User: The target is a metallophosphoesterase family protein from Bacteroidota: MSVSSDKYYYSFKQGPVYWIILDTGEDKPDDHPVYAGIVDFDGYREEQARWLEQVVQQKDFLDAPYRVVMMHIPPFHSGDWHGTTHCRKAFDPIFDKHKIDIVISGHTHRYGVHPPSEEHRYPIIIGGGPKEGNRTIIYFTADQTSLNIEMKRDDGEVVGVYEIKR

The starting design is an 89-residue minibinder: GSSIYLPLLLGKETEDGRYTYLVLVFDDDDDDDDDSDDDDVEAFLSLLRQLGMFFRAEEDEDEDADEVEAELEALVKELLDFIERRRRR

In silico complex, binder last:
Amino acid sequence: MSVSSDKYYYSFKQGPVYWIILDTGEDKPDDHPVYAGIVDFDGYREEQARWLEQVVQQKDFLDAPYRVVMMHIPPFHSGDWHGTTHCRKAFDPIFDKHKIDIVISGHTHRYGVHPPSEEHRYPIIIGGGPKEGNRTIIYFTADQTSLNIEMKRDDGEVVGVYEIKR
Amino acid sequence: GSSIYLPLLLGKETEDGRYTYLVLVFDDDDDDDDDSDDDDVEAFLSLLRQLGMFFRAEEDEDEDADEVEAELEALVKELLDFIERRRRR
């Protein structure tokens, strides 16, 4: 279960947004008995961090109006589990230094918009869990001058909004 | 249990020149990870690829933004329902 494929983590430009998809692995430590000694999620996250250092130097990344990361385990607002703290350690310094505009995550099953703060200088938007009544879809609308986010529950209720103006 | 994370990102330029993106965060809360069906995961990934191909098809310039949004919402609802049916046994 060692993962070195770039199929599960990747980046691309589409319209005004440069998208970065990270594969954060699991929350439990690698030596947890449930993994039977065959995982290296810590090494996998560090591999992705090294890859991300290359991505942030690309012209498409630097020139994009918005840079948005998708990652399952949020680096904040998910407690102090090993996977969460390792995601923070591996990725937050890069996000902060290289002006990531938004982080989109899941994992907690508690949807919410977490605006920039002293802990993290980017918003973190966390989608809801998979059960009926808690599922969400996150809609972005973007052009050169603004990016708007609307998070809707599957009953249609808007449960989160966020806006970036340029 | 373990989580299966399958981020879905679908983007399309609308007629007013803006881009609309749908972001769906799948978060599998199933306690029965060892019984996970790899064939079902592959069928799910095939569905995602088909949805991605649909949204990357050549856009009709006359298609209005409300119609595009409705199509995207319908496809995402079908995907959510598909995921839920797999979790109900």

Where do they meet?

Advisor: The binder's second strand pairs with the target backbone at I138, F140 and A142. Both binder strands cover a hydrophobic patch around target F12, W19 and M70 and reach toward target H72, H107 and H109. The binder's second helix lies over target R135, I137 and Y139. All structures and outcomes here are computed predictions, not measurements.

User: In the binder's first strand, P7 grazes target I21 and M70; in its second helix, L80 rests on target R135 and I137. Is the P7W/L80E mutant predicted to bind more or less avidly than the start?

Advisor: About equally avidly in the prediction, so the start remains the current lead. W7 lies against target Y10, I21 and M70, while E80 makes no lasting contact. The effects may cancel.

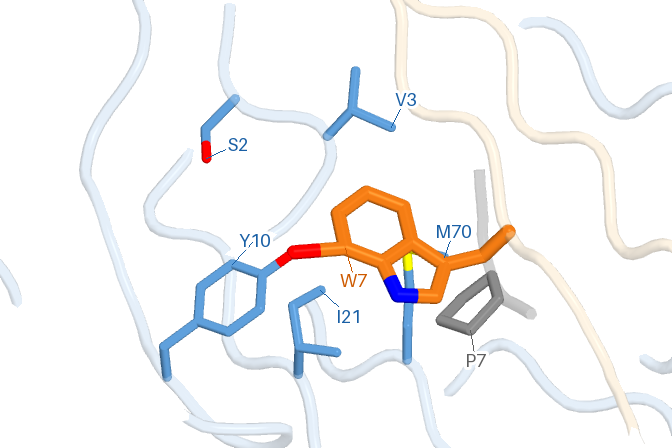
P7W near target Y10, I21 and M70, with the old side chain gray, the new one orange and target residues blue. The close-ups each come from a single predicted structure, whose polar contacts are dashed; the description keeps to bonds found in a majority of the models.

User: Take P7V with second-helix mutations E69Y and E73D. E69 brushes target K152, while E73 salt-bridges it and hydrogen-bonds to target Y139. Where does this mutant land relative to the current lead?

Advisor: Roughly on par as computed, and it is not kept. Its placement is too uncertain for contacts to explain anything.

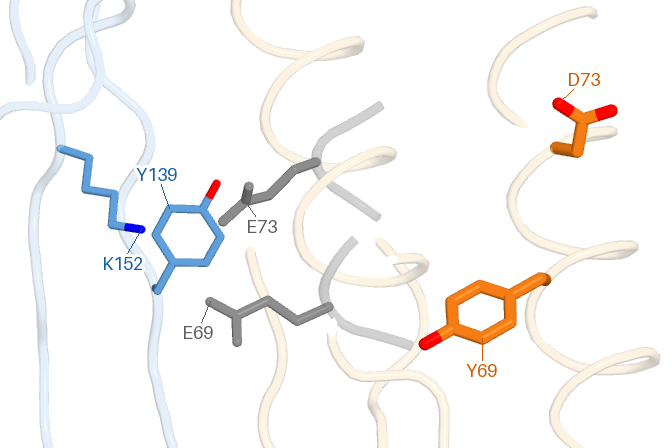
E73D and E69Y, overlaid on the earlier design's pose, near target Y139 and K152.

User: Second-strand D27 hydrogen-bonds to target H107 and H109. Second-helix E84 salt-bridges target R135, and R87 touches target P130. Does D27I/E84W/R87S lose predicted affinity?

Advisor: No, predicted affinity is about preserved, and the lead stands. The binder shifts, and none of the new residues holds a contact. Removing like-charge pairings with target E132 and K131 may offset the lost bonds.

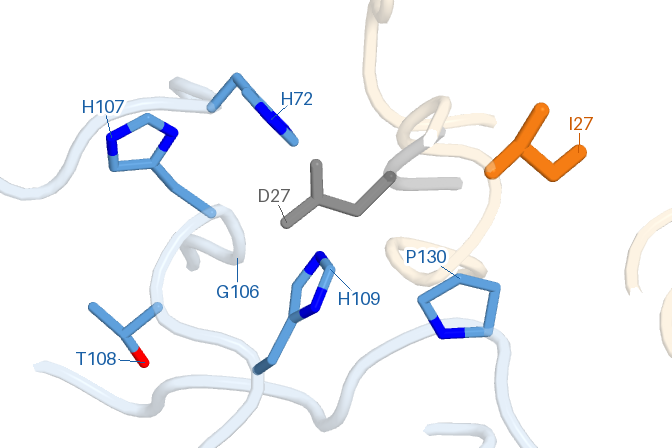
D27I near target H72, H107 and H109.

User: Second-strand L22 sits against target I137 and Y139. Gain, loss or no change from L22A?

Advisor: A predicted gain, and L22A joins the lead. A22 still touches target Y139, but the binder shifts: its first helix meets target R135 and I137, while its second loses contacts. The smaller side chain probably lets the first helix settle closer.

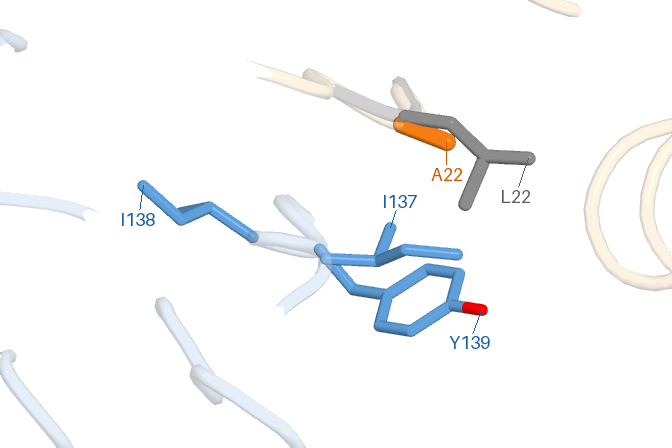
L22A beside target I137, I138 and Y139.

User: First-strand L9 and second-strand V23 both cover target W19 and M70, and G11's backbone bonds to target Q14. Should L9I/G11A/V23F bind more or less avidly?

Advisor: Less avidly, by prediction, with no reliable placement. Phenylalanine may overfill the patch, or the other mutations may distort the strand; their effects cannot be separated.

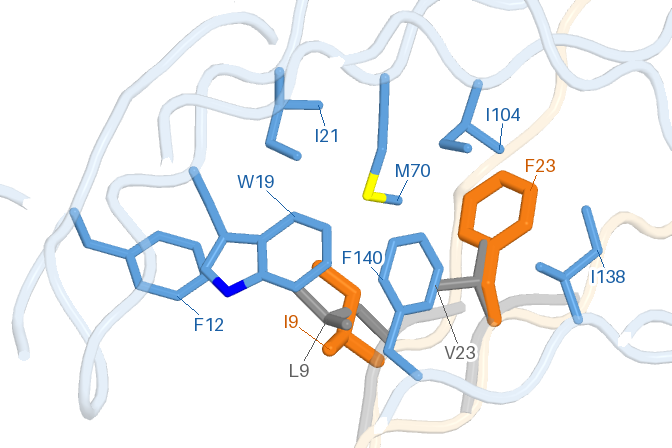
V23F and L9I near target F12, W19, M70 and F140.

User: In the second strand, Y19 lies along target Q14, G15 and P16. Y21 contacts target V17, W19 and F140 and hydrogen-bonds to the target Q14 backbone. Where does Y19T/Y21F land?

Advisor: Below the current lead, as modelled. Strand pairing survives, but T19 gives up the loop packing and F21 lacks the hydroxyl that bonds to target Q14. Either could account for the drop.

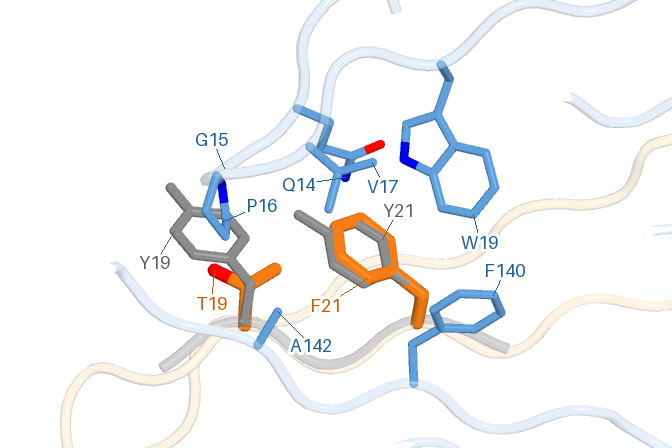
Y21F and Y19T near target Q14, P16, W19 and F140.

User: First-helix F44 has no stable contact with the target. Does F44Y cost affinity?

Advisor: No, expected affinity is about the same, and the lead is unchanged. Y44 reaches target P130, which apparently adds little by itself.

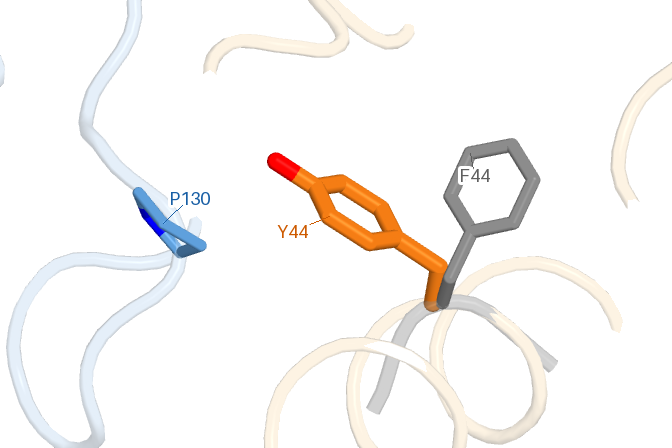
F44Y beside target P130.

User: Strand residue L8 skims target M70, and L24 skims target T136 and I137. Gain, loss or no change from L8D/L24K?

Advisor: A computed loss, with no dependable binding geometry. These leucines may support the binder's own core, where charges would be costly.

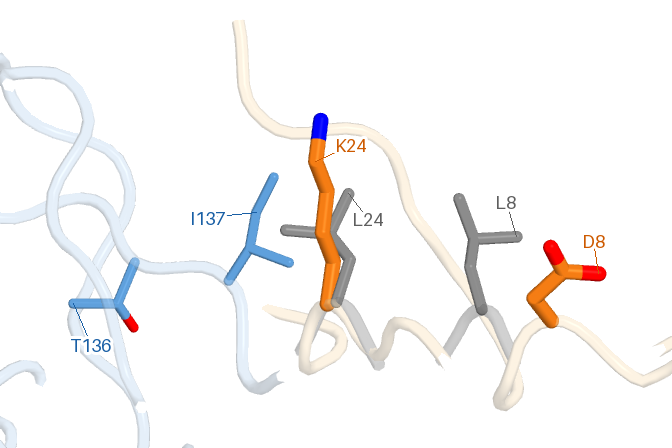
L24K and L8D, with target T136 and I137.

User: D32, in a binder loop, has no regular partner on the target. Does D32L bind more or less avidly?

Advisor: About equally in the model, so it is set aside. L32 finds no partner either, which likely explains the indifference.

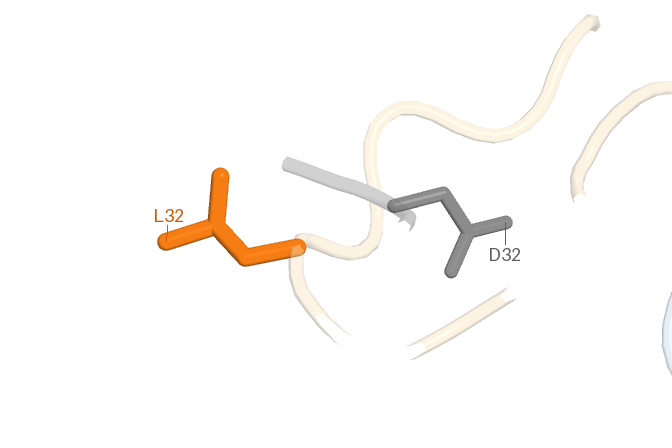
D32L, with the old binder overlaid on the new pose and no target residue close enough to draw.

User: Second-strand V25 rests against target S105, G106 and G127, while binder F44 remains unengaged. Where does V25Q/F44Y land?

Advisor: Far above the current lead in the prediction, and both mutations carry forward. Q25 hydrogen-bonds to the target S105 backbone, Y44 meets target P130 and R135, and binder D27 gains a backbone bond to target H109. Since F44Y alone changes little, Q25 seems decisive, perhaps with help from Y44. Its amide can satisfy a backbone group that valine only covers.

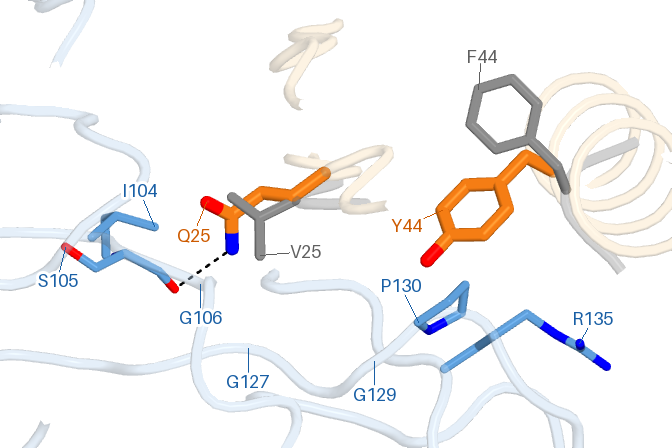
V25Q and F44Y near target S105, G106, P130 and R135.

User: Y21 bonds to target Q14, second-strand D28 has no settled contact, and first-helix L47 nestles against target R135, I137 and D154. Does Y21F/D28V/L47F lose affinity?

Advisor: Yes, predicted affinity falls. V28 reaches target P130, but F21 loses the side-chain hydrogen bond and F47 disengages. Those losses plausibly outweigh the new contact.

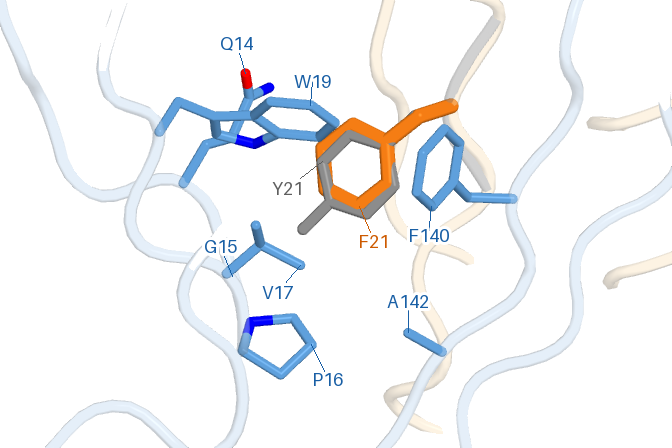
Y21F among target Q14, V17, W19 and F140.

User: First-strand I4 touches target H72, Y19 lines the target's Q14 to P16 stretch, and L47 sits by target I137. Gain, loss or no change from I4Y/Y19H/L47Y?

Advisor: A large predicted loss. The binder shifts, Y4 and Y47 hold no contacts, and H19 no longer reaches target Q14. The damage is widespread, and no single mutation can be blamed.

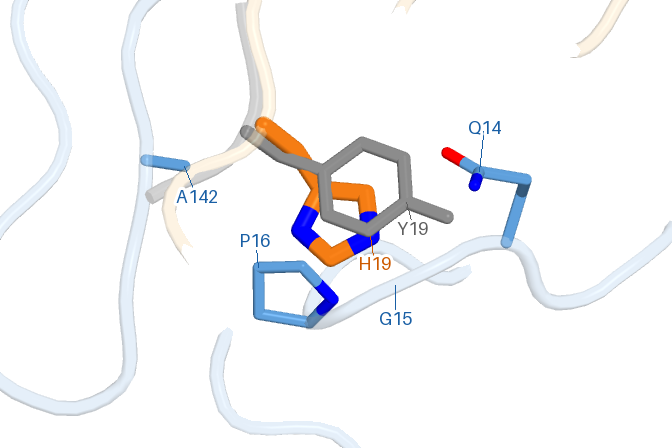
Y19H near target Q14, G15, P16 and A142.

User: L47F alone replaces the leucine against target R135, I137 and D154. Is binding more or less avid?

Advisor: Less avid, as computed. F47 keeps those neighbors, but binder contacts with target H72, P130 and K131 are lost elsewhere. The bulkier ring probably seats the helix less well.

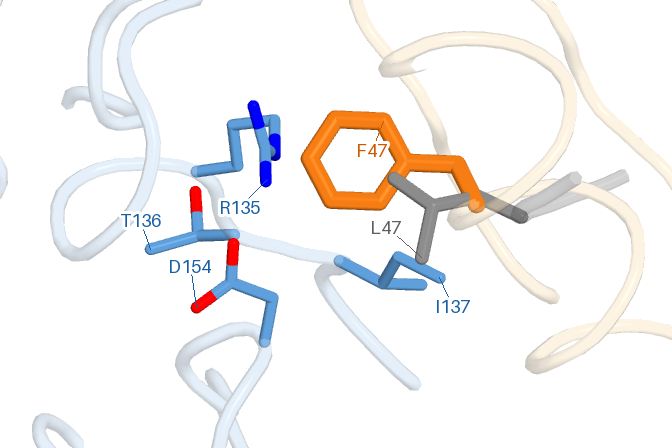
L47F near target R135, I137 and D154.

User: Second-strand T20 only grazes target F140 and T141. Where does T20K land?

Advisor: Below the current lead, by prediction. K20 grazes the same residues, so local contacts offer no explanation, though binder I4 and Y5 lose some packing farther away.

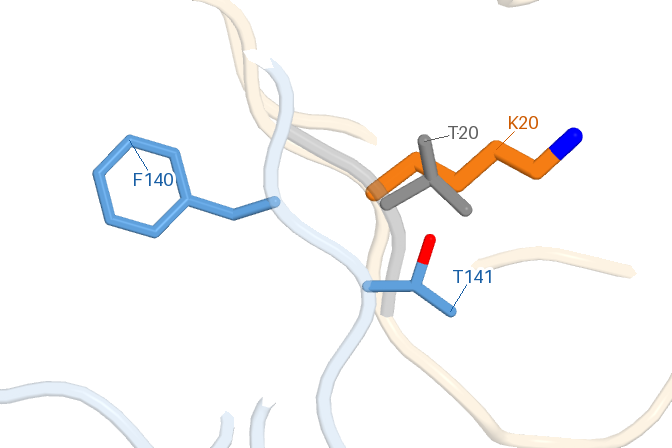
T20K beside target F140 and T141.

User: L24 lightly touches target T136 and I137, and first-helix A57 has no persistent contact. Does L24F/A57G lose affinity?

Advisor: Yes, modelled affinity drops. Neither position changes its target contacts. Glycine may loosen the helix, or phenylalanine may crowd the binder's core.

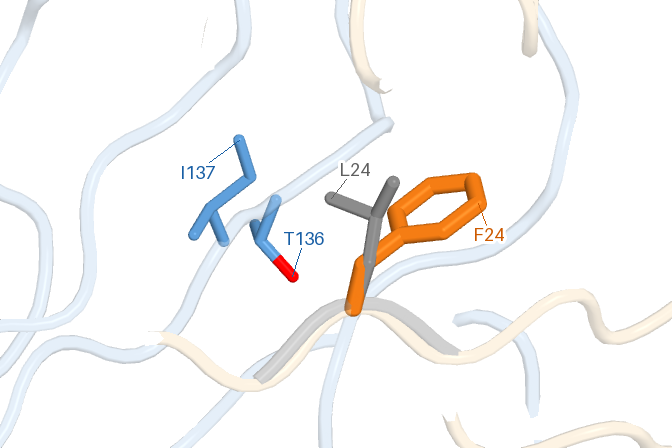
L24F beside target T136 and I137.

User: T20 skims target F140 and T141, while binder D28 and second-helix D64 lack steady partners. Gain, loss or no change from T20K/D28V/D64E?

Advisor: A predicted gain, and all three enter the lead. V28 rests on target P130, while K20 and E64 add no contacts. Binder S3 and Q50 gain hydrogen bonds to target E26 and D154, respectively. As T20K alone hurts, D28V is a plausible contributor, but it is never isolated and also appears in a losing mutant.

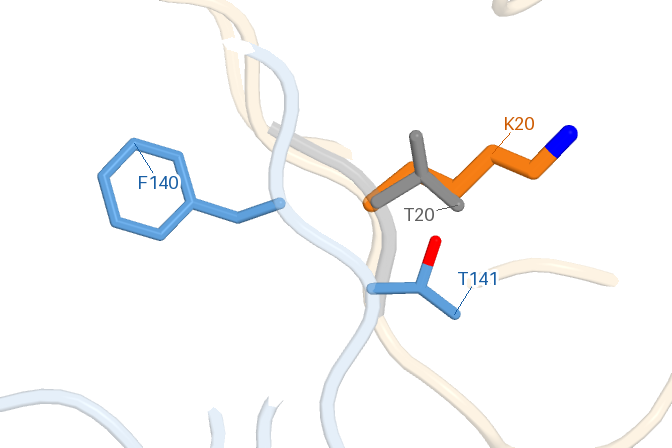
T20K near target F140 and T141.

User: Y21 still bonds to target Q14, and L47 still meets target R135, I137 and D154. Does Y21F/L47F bind more or less avidly than this lead?

Advisor: Far less avidly in the prediction. F21 forfeits the hydroxyl bond. F47 keeps its neighbors and adds target T136, but binder Q50 stops leaning on target D154. L47F is already unfavorable alone, and the missing hydroxyl may compound that.

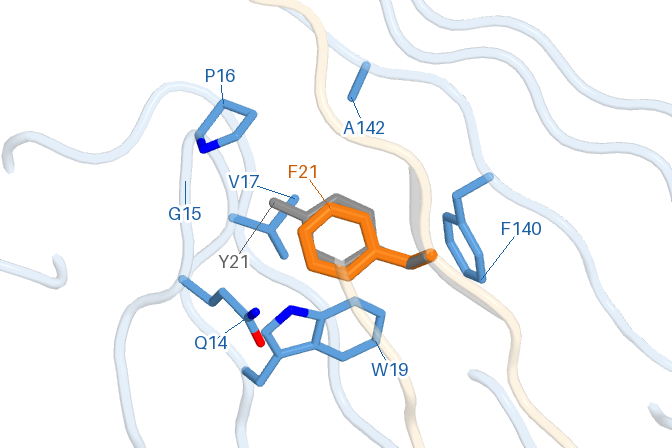
Y21F near target Q14, V17, W19 and F140.

User: First-strand Y5 covers target M71 and H72, D27 bonds to target H72, H107 and H109, and first-helix Q50 bonds to the target D154 backbone. Where does Y5N/D27L/Q50V land?

Advisor: Far below the current lead, as computed. The binder shifts: N5 moves to target F12, V50 moves to target I137, L27 disengages, and Q25 loses its bond to target S105. Stripping several anchors at once probably unseats it.

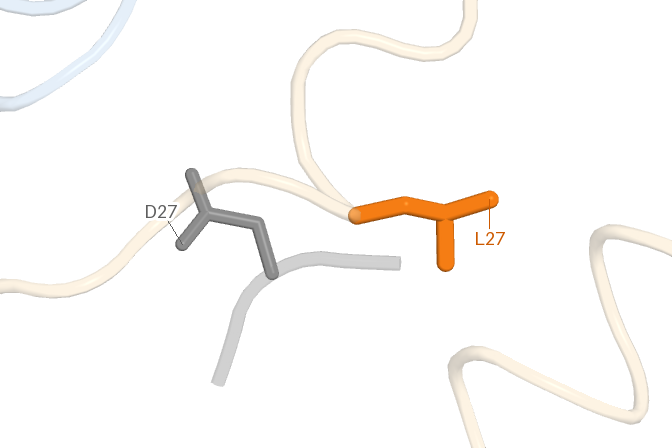
D27L, with the old binder overlaid on the new pose and no target residue within drawing range.

User: Which design comes out best overall?

Advisor: The one carrying T20K, L22A, V25Q, D28V, F44Y and D64E. It has a confidently modelled interface and is predicted to bind far better than the start: GSSIYLPLLLGKETEDGRYKYAVLQFDVDDDDDDDSDDDDVEAYLSLLRQLGMFFRAEEDEDEEADEVEAELEALVKELLDFIERRRRR

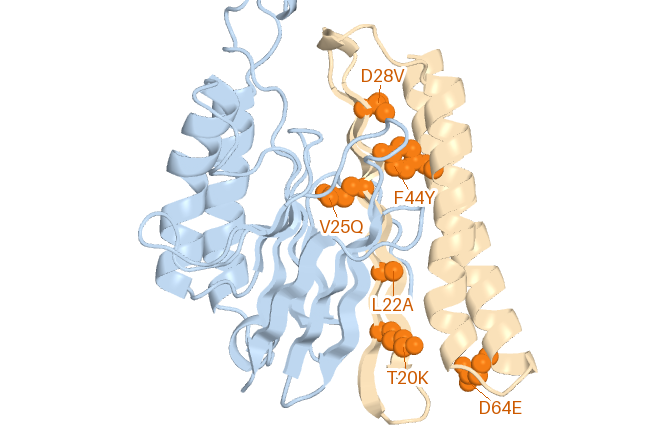
The whole final complex, with the target pale blue, the binder pale orange and side chains that differ from the start as orange spheres.

User: What does this target want from a binder?

Advisor: The predictions favor a strand paired with target I138, F140 and A142, with binder L9 and V23 covering the hydrophobic patch around target W19. They favor tyrosines at binder positions 19 and 21, one lining the target's Q14 to P16 stretch and the other bonding to its backbone, though these four positions change only in combined mutants.

Toward the target's histidines, polar partners appear to suit the site, most clearly binder Q25 bonding to the target S105 backbone. Binder D27 bonds to the histidines themselves, although one early mutant tolerates its loss. Binder V28 and Y44 cover target P130, with no benefit shown for either alone. A small residue at binder position 22 seems to let the first helix bring L47 onto target R135 and I137.

The predictions disfavor aromatics at binder position 47 and T20K on its own. Less certainly, they argue against extra bulk at 23, charges at 8 and 24, and removing Y5, D27 and Q50 together.